A nanobody against a Hymenobacter peptidase M48 domain-containing protein

The surface that the nanobody covered was largely helical. On the target, His117, Tyr118 and Ala135 formed a patch at one end, the charged Asp138 and Arg145 flanked a nonpolar Val142 in the middle, and Pro187, Ala188 and Tyr192 lay beyond. Structures and outcomes alike were computed, so every verdict on binding was a prediction and none a measurement.

Target sequence: MRIKHFWLLGLLGTAPLASRAQLAQATPVDSATARAALATAARQFPKFYRALRLAQQQDTLLRRFVVVRSALPLATPAMAFANGAVRLDLRYLQTAQPGFDDNRLVVVLYHEIGHLHYYRTVPAPSRTPEASERAAFDYSLVKTRELAAAGDCAPLQTGLRFMLLRSQAHDLADPHVRALKALVQEPAYADYRRYVAAHCLAAPAR

Starting nanobody: DVQLQESGGGLVQAGGSLRLSCAASGSISGFFSVGWWRQAPGKEREFVARIFVPGLKFLADSVKGRFTISIDSAENTLALQMNRLKPEDTAVYYCFAFRSGTYWGQGTQVTVSS

In silico complex, binder last:
Amino acid sequence: MRIKHFWLLGLLGTAPLASRAQLAQATPVDSATARAALATAARQFPKFYRALRLAQQQDTLLRRFVVVRSALPLATPAMAFANGAVRLDLRYLQTAQPGFDDNRLVVVLYHEIGHLHYYRTVPAPSRTPEASERAAFDYSLVKTRELAAAGDCAPLQTGLRFMLLRSQAHDLADPHVRALKALVQEPAYADYRRYVAAHCLAAPAR
Amino acid sequence: DVQLQESGGGLVQAGGSLRLSCAASGSISGFFSVGWWRQAPGKEREFVARIFVPGLKFLADSVKGRFTISIDSAENTLALQMNRLKPEDTAVYYCFAFRSGTYWGQGTQVTVSS
């Protein structure tokens, strides 16, 4: 494999403009509704709720977690913003949505927190949407591997499965797809898969 | 364009130590992750170690306990301390840094004789 210099484009934002506009325009729910939704999530999505609480206590870059109601279903349930906000659609806290169980919500949370770390670290002129998505996926893998080392393999397994499936999509306008096509071809991704095979699948999470 | 320059490679006996350094033309604190990969002749490039913001360290299983990765903020360098070296560690070692994309250094040769 040869080493090459390659990147010339800087693009704004970390999500398609339509999805970003919908999350940015979504109305925050009132505090009573948000508290009730989070109480529900604590019972139905305990891994997600614990991860959120730990992040709120320990990660100063997560300045606000905002529960919103979008007028239309979103392709992604949440989005991070450079001001330290993570917005999440209320429906994903109230009931399990197709493909978004507790394990997947943990992956989503760490993905969005990964964007916050990317924005804090990388100056705006040097950012691109694809690099932001790559950073967020990498961050979620590191955090979910920490959970696997502590005895809970399911979020890491879920994240790897989702990343592989989405990398096979044909929508190259989507920076998530572009980032994942590169990520799944790298030896580091194979290392995560080898870790799961050696430490997780031989002793399924119980 | 970011320039990365490795140093500290060389020939060493098995069981010995080397310290690699990587100097960056820009501030290392401006990168989301920095680290090391290596490539032996005729083999695929292999991940060695990386540091993610906010300081999370990650090492390949093959080097855990023997290699240490660190950043020297005062010198603006990334370092790889390699102890208890084995012939299998023989490779060209590349520094990398990631922000808008991945930037690579030119590589430094490490040769471990038996």
């Amino acid at each position: 494999m040869r080493i090459k210099h390659f990147w010339l484009l800087g693009l704004l934002g970390t999500a398609p403009l339509a999805s970003r506009a919908q999350l940015a325009q979504a109305t925050p729910v009132d505090s009573a509704t948000a508290r009730a939704a989070l109480a529900t999530a604590a019972r139905q999505f305990p891994k997600f709720y614990r991860a959120l609480r730990l992040a709120q206590q320990q990660d100063t870059l997560l300045r606000r977690f905002v529960v919103v109601r979008s007028a239309l279903p979103l392709a992604t349930p949440a989005m991070a913003f450079a001001n330290g906000a993570v917005r999440l659609d209320l429906r994903y806290l109230q009931t399990a949505q197709p493909g978004f169980d507790d394990n997947r919500l943990v992956v989503v949370l760490y993905h969005e927190i990964g964007h916050l770390h990317y924005y804090r670290t990388v100056p705006a002129p040097s950012r691109t949407p694809e690099a932001s998505e790559r950073a967020a996926f990498d961050y979620s893998l590191v955090k979910t591997r920490e959970l696997a080392a502590a005895g809970d393999c399911a979020p890491l397994q879920t994240g790897l499965r989702f990343m592989l499936l989405r990398s096979q999509a044909h929508d190259l306008a989507d920076p998530h797809v572009r980032a994942l096509k590169a990520l799944v071809q790298e030896p580091a991704y194979a290392d995560y898969r080898r870790y799961v095979a050696a430490h997780c699948l031989a002793a399924p999470a119980r | 364009d970011v320039q990365l320059q490795e140093s500290g490679g060389g020939l060493v006996q098995a069981g010995g130590s080397l310290r690699l350094s990587c100097a960056a033309s820009g501030s290392i604190s401006g990168f989301f992750s920095v680290g090391w990969w290596r490539q032996a002749p005729g083999k695929e490039r292999e991940f060695v170690a990386r540091i993610f913001v906010p300081g999370l360290k990650f090492l390949a299983d093959s080097v855990k306990g023997r290699f240490t990765i660190s950043i020297d903020s005062a010198e603006n360098t990334l370092a790889l301390q390699m102890n208890r070296l084995k012939p299998e560690d023989t490779a060209v070692y590349y520094c990398f840094a990631f922000r808008s994309g991945t930037y690579w250094g030119q590589g430094t040769q490490v040769t471990v004789s038996s």

Residues were numbered sequentially along each chain, without an antibody numbering scheme. Every replacement was in the nanobody, and each variant was built on and compared with the best design so far.

1. Thr102Phe changed a CDR3 residue that had no steady contact with the target. The variant was predicted to bind more tightly and became the best design so far. The new ring lay against the target's Arg134, probably helping because an aromatic face suits both the hydrocarbon stem and the flat, charged tip of arginine.

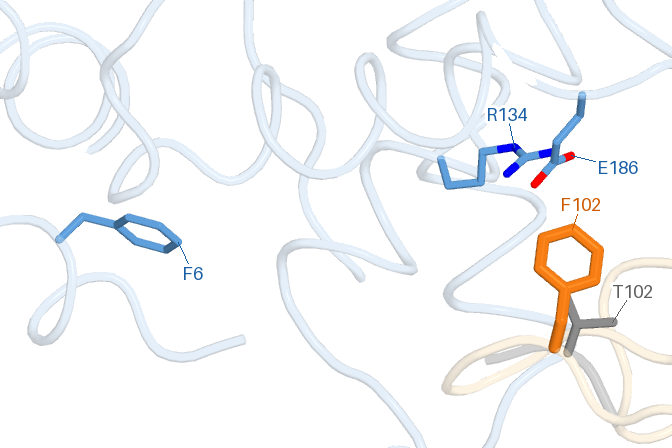
Thr102Phe is shown near the target's Arg134 and Glu186, with the old side chain gray, the new one orange and target residues blue. Dashes in these pictures mark polar contacts in a single prediction; the description keeps to bonds found in a majority of the models.

2. Phe32Leu + Phe58Ile exchanged two rings for branched side chains. In CDR1, Phe32 had rested on the target's His117, Tyr118 and Ala135; in CDR2, Phe58 had met its Arg145 and Tyr192. This was a much poorer predicted binder and was dropped. No reliable complex emerged, and either replacement could have been responsible.

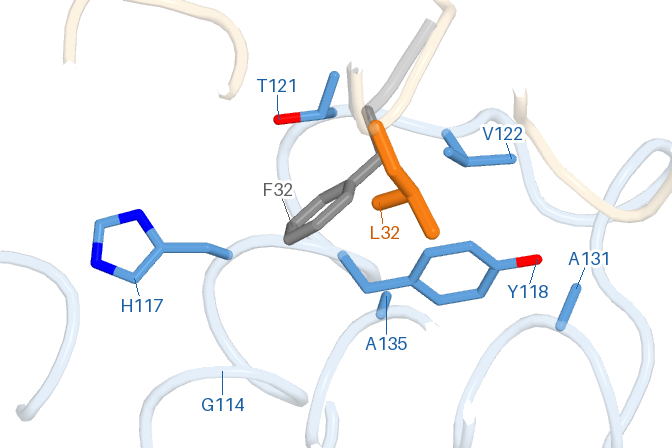
Phe32Leu, overlaid on the earlier design's pose, is shown with the target's His117, Tyr118 and Ala135.

3. Phe32Leu came alone, removing only the ring against the target's His117, Tyr118 and Ala135. Binding was predicted to be far weaker, again without a trustworthy pose. This replacement was therefore enough to account for the previous loss. Leucine is hydrophobic too, so the patch probably needed phenylalanine's size and flat shape.

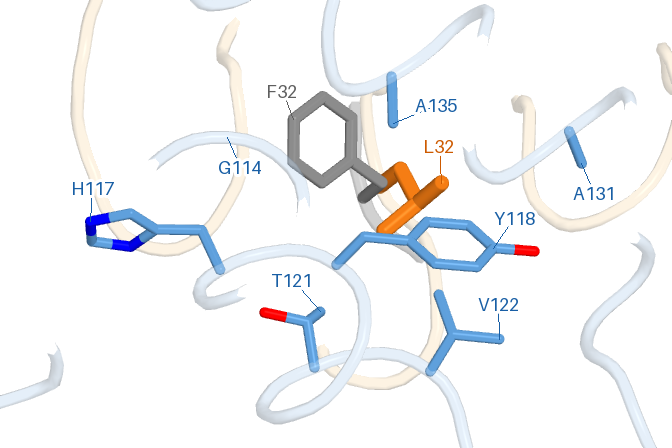
Phe32Leu is superimposed on the earlier pose beside the target's His117, Tyr118 and Ala135.

4. Gly30Leu + Phe32Met altered CDR1 twice: Gly30 had grazed the target's Thr121, Val122 and Pro123, while Phe32 covered the His117 patch. The pair was predicted to destabilize the complex severely and was discarded. The nanobody could not be placed with confidence. Flexible methionine may have been a poor substitute for a ring, or leucine may have crowded the loop.

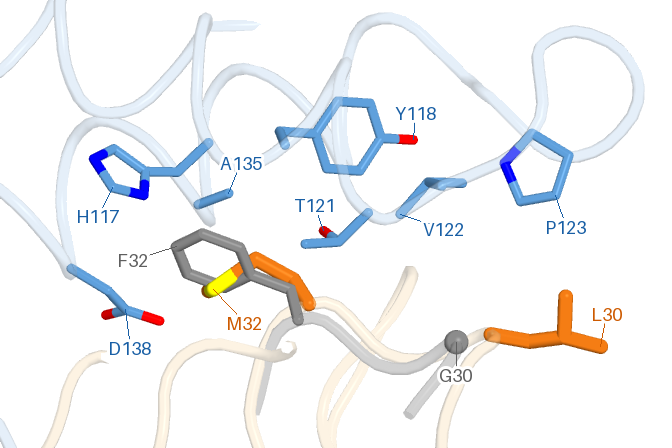
Gly30Leu + Phe32Met is shown with the target's His117, Tyr118, Thr121 and Pro123.

5. Val53Ser put a hydroxyl where CDR2 had leaned on the target's Thr121. It was predicted to be neutral and was not adopted. Serine kept the contact and added a hydrogen bond to Thr121, perhaps just offsetting the loss of valine's nonpolar surface.

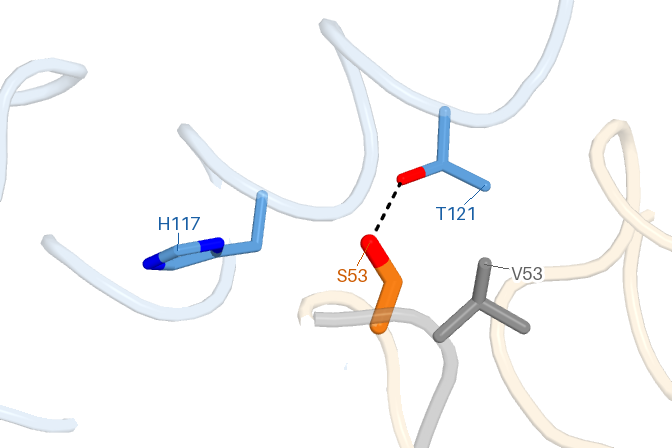
Val53Ser is shown beside the target's His117 and Thr121.

6. Val53Ser + Phe58Tyr combined that replacement at the target's Thr121 with a hydroxyl on the ring facing its Arg145 and Tyr192. The result was a better predicted binder, and both were carried forward. Tyr58 kept the old contacts, reached the target's Val142 and hydrogen-bonded to its Asp191. Ser53 again bonded to Thr121, and the nanobody's Asp61 gained a hydrogen bond to the target's His199. Since Ser53 alone had made little difference, tyrosine was the likelier source of the gain.

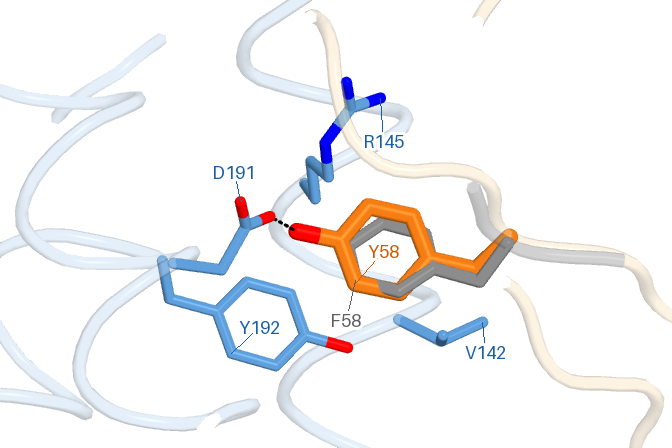
Phe58Tyr is shown among the target's Val142, Arg145, Asp191 and Tyr192.

7. Phe52Tyr + Tyr58Trp enlarged two CDR2 rings, one lying on the target's Asp138 and Val142, the other bonded to its Asp191. The variant was expected to be a much weaker binder and was set aside. Tyr52 kept its partners, but Trp58 retained only Tyr192, and the nanobody's framework Phe47 lost the target's Pro187, Ala188 and Asp191. That pattern pointed toward an ill-fitting tryptophan, although neither replacement was tested alone.

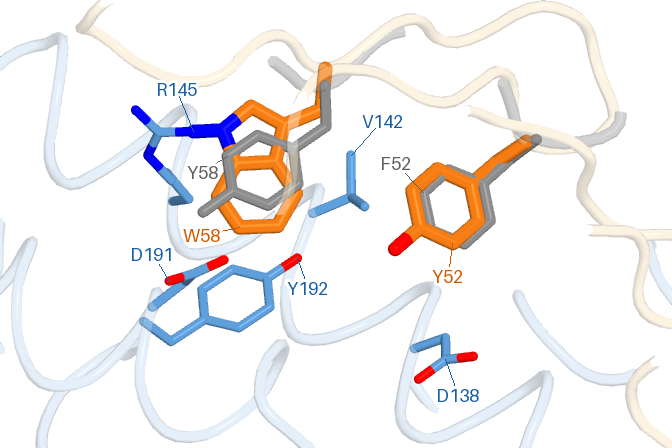
Phe52Tyr + Tyr58Trp is shown with the target's Asp138, Val142, Asp191 and Tyr192.

8. Gly30Ser gave a small side chain to the CDR1 position that skimmed the target's Thr121, Val122 and Pro123. It was predicted to be beneficial and joined the best design so far. Serine settled against Pro123, and may also have steadied the loop, being less flexible than glycine.

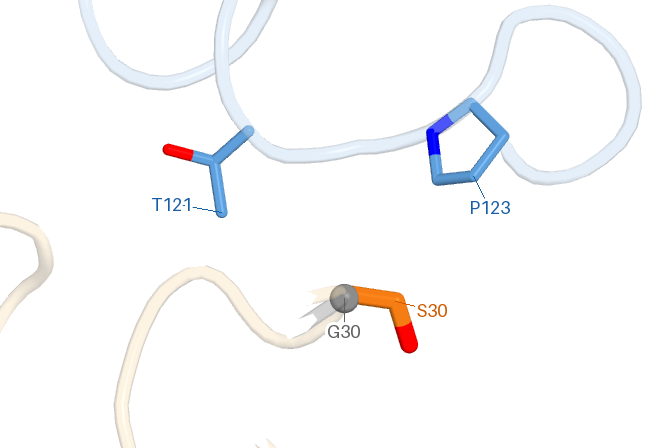
Gly30Ser is shown next to the target's Thr121 and Pro123.

9. Ser29Lys + Phe102Thr changed a CDR1 residue that brushed the target's Thr121 and removed the CDR3 ring from its Arg134. Tighter binding was predicted, and both replacements were kept. Lys29 still only brushed Thr121, and Thr102 scarcely reached Arg134, so the contacts did not explain the gain. Neither could be credited separately, but the once helpful Phe102 was dispensable in this combination.

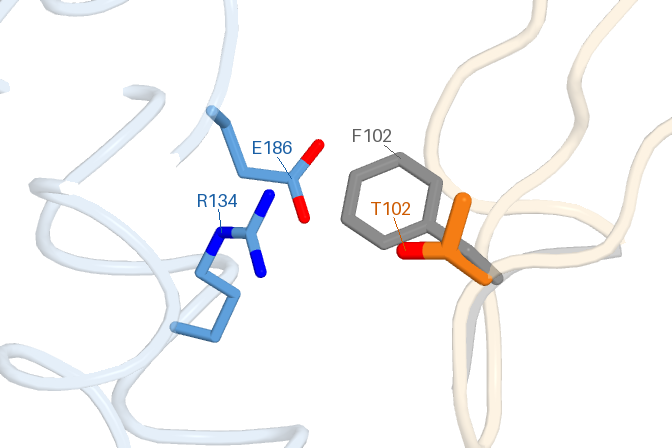
Phe102Thr is shown near the target's Arg134 and Glu186.

10. Tyr58Phe removed the hydroxyl from the ring that touched the target's Val142, Arg145 and Tyr192 and bonded to its Asp191. This was predicted to be strongly deleterious, so tyrosine stayed. Phe58 held only Arg145, and the nanobody's Phe32 lost a contact it had acquired with the target's Tyr139. The hydrogen bond probably helped seat both the ring and the wider interface.

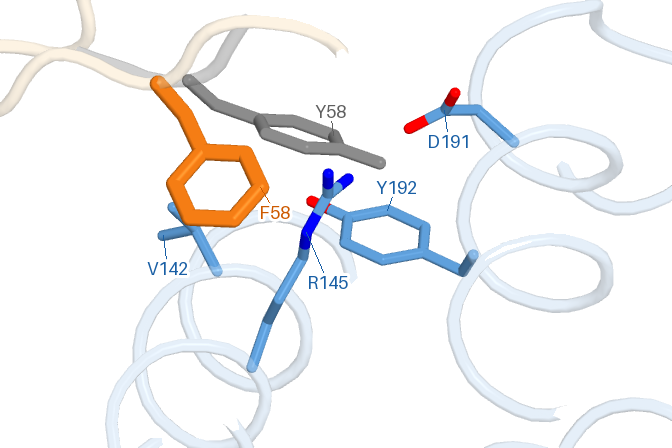
Tyr58Phe is shown among the target's Val142, Arg145, Asp191 and Tyr192.

11. Phe32Gly + Arg99Asp removed the ring from the target's His117 patch and reversed a CDR3 charge. Arg99 had touched the target's Val122 and made a backbone hydrogen bond with its Tyr118. The variant was predicted to bind far more weakly and was dropped. No dependable pose was found. Losing Phe32 plausibly sufficed, leaving the effect of aspartate unknown.

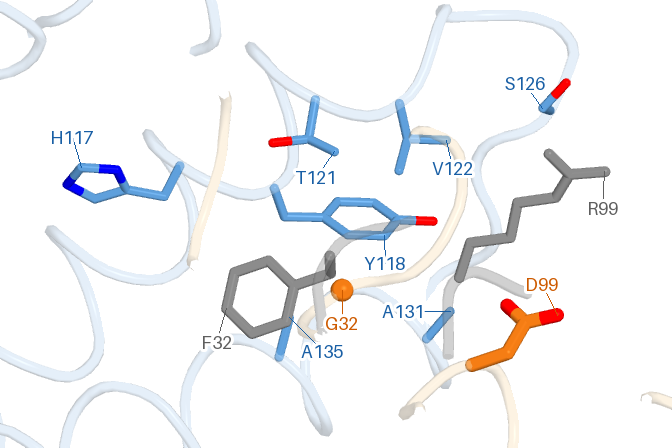
Phe32Gly + Arg99Asp is shown with the target's His117, Tyr118, Val122 and Ala135.

12. Phe52Asp replaced the CDR2 ring covering the target's Asp138 and Val142. A much poorer predicted binder resulted, and Phe52 was retained. The modelled arrangement was unreliable, but chemistry suggested two costs: valine would lose its nonpolar partner, and two negative charges would be brought together.

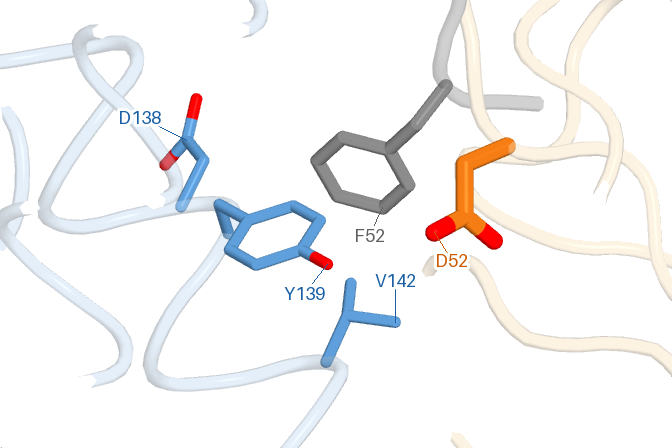
Phe52Asp is shown beside the target's Asp138, Tyr139 and Val142.

13. Ser30Ala + Ser100Leu made two serines nonpolar. Ser30 had rested on the target's Pro123, while Ser100 in CDR3 lightly touched its Tyr118, Ser126, Thr128 and Ala131. Together they were predicted to destabilize the complex greatly, and neither was kept. There was no convincing pose to inspect; leucine may have been too bulky, or the Ser30 hydroxyl may have mattered.

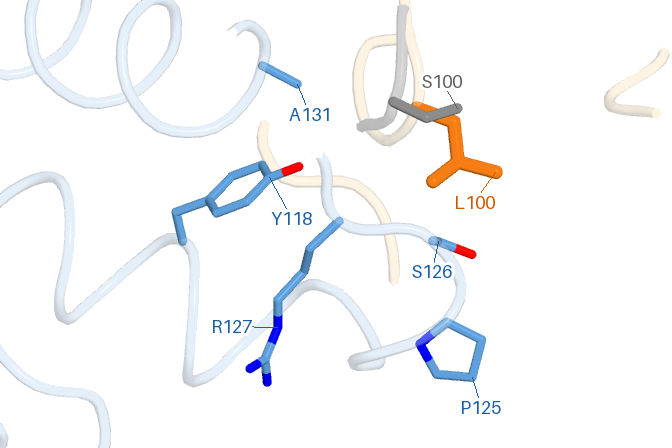
Ser100Leu, laid onto the earlier pose, is shown with the target's Tyr118, Ser126 and Ala131.

14. Tyr58Phe + Ser100Ala removed two hydroxyls, one bonded to the target's Asp191 and one on a residue skirting its Ser126, Thr128 and Ala131. The variant was expected to be a far weaker binder and was discarded. Ala100 remained peripheral, while Phe58 again held only Arg145. The nanobody's Trp37 gained the target's Ala188, but Phe47 lost Pro187 and Ala188, and Phe32 lost Tyr139. Tyr58Phe alone had already caused a large predicted loss, so alanine could not be judged.

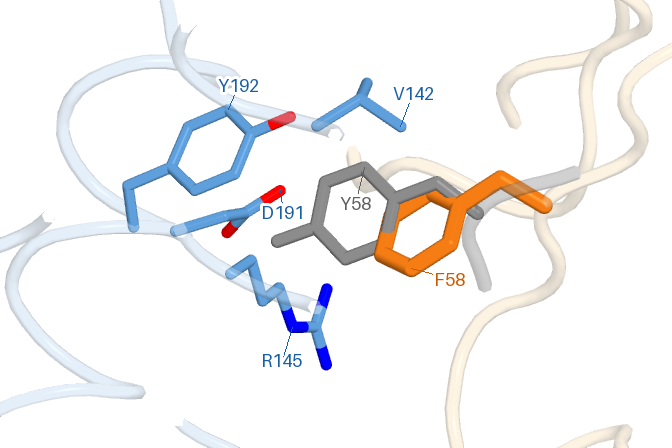
Tyr58Phe is shown with the target's Val142, Arg145, Asp191 and Tyr192.

15. Phe32Trp enlarged the ring on the target's His117, Tyr118, Ala135 and Tyr139. It was predicted to be highly deleterious and was not adopted. Tryptophan kept all those partners and added a hydrogen bond to the target's Asp138, yet the nanobody's Phe47 lost the target's Pro187, Ala188 and Asp191. The larger ring may have tilted the nanobody, trading a local gain for a distant loss.

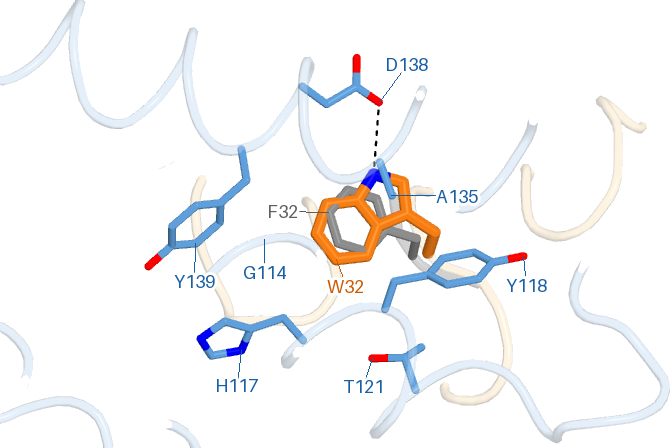
Phe32Trp is shown among the target's His117, Tyr118, Ala135, Asp138 and Tyr139.

16. Phe52Lys + Arg99Ile replaced the ring on the target's Asp138 and Val142, along with the arginine at its Tyr118 and Val122. Much weaker binding was predicted, and the pair was dropped. No credible complex was obtained. Lysine might have paired with Asp138, but losing the ring could have outweighed that, and isoleucine may have contributed.

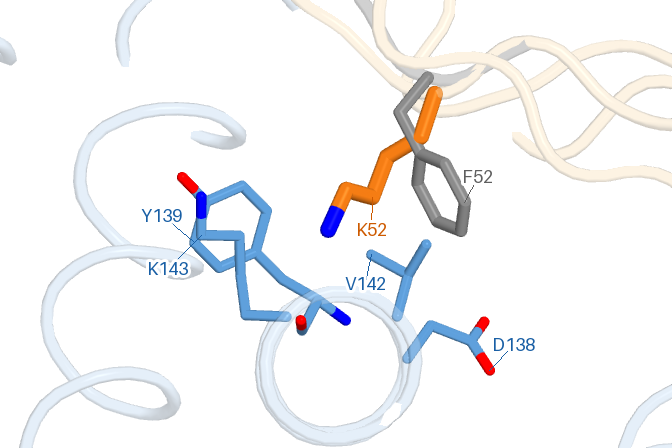
Phe52Lys, overlaid on the earlier pose, is shown with the target's Asp138, Val142 and Lys143.

The best design overall was variant 9, carrying Ser29Lys + Gly30Ser + Val53Ser + Phe58Tyr, with position 102 back to threonine. It had a confidently modelled interface and was predicted to bind far more tightly than the starting nanobody.

Final nanobody: DVQLQESGGGLVQAGGSLRLSCAASGSIKSFFSVGWWRQAPGKEREFVARIFSPGLKYLADSVKGRFTISIDSAENTLALQMNRLKPEDTAVYYCFAFRSGTYWGQGTQVTVSS

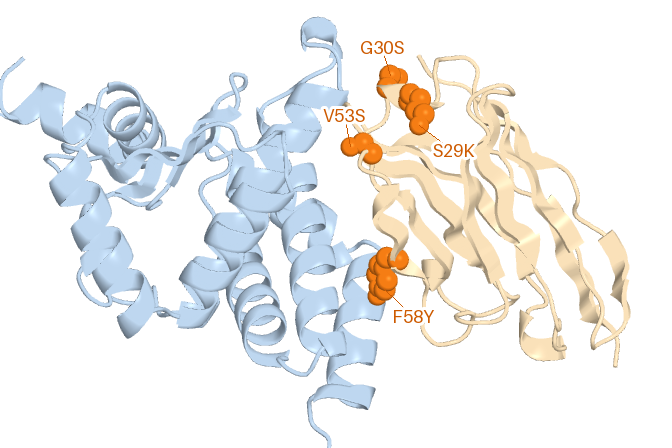
The whole final complex is shown with the target pale blue, the nanobody pale orange and side chains differing from the start as orange spheres.

The predictions favored three well-fitted nanobody rings: Phe32 on the target's His117, Tyr118, Ala135 and Tyr139; Phe52 over its Asp138 and Val142; and Tyr58 against its Val142, Arg145 and Tyr192, with a hydroxyl for Asp191. At the edge, they favored a small serine at position 30 and tolerated either serine or valine at 53.

Other nanobody contacts were present but never tested singly. Arg50 and Asp61 formed salt bridges with the target's Asp138 and Arg145, respectively. Trp37 and Phe47 covered the target's Pro187 region, Phe98 lay on its Ala131, Arg134 and Ala135, and Arg99 met its Tyr118 and Val122.

The predictions argued against shrinking or enlarging Phe32, putting a charge at position 52, or removing the Tyr58 hydroxyl. They favored added hydrogen bonds only where the rest of the interface stayed seated.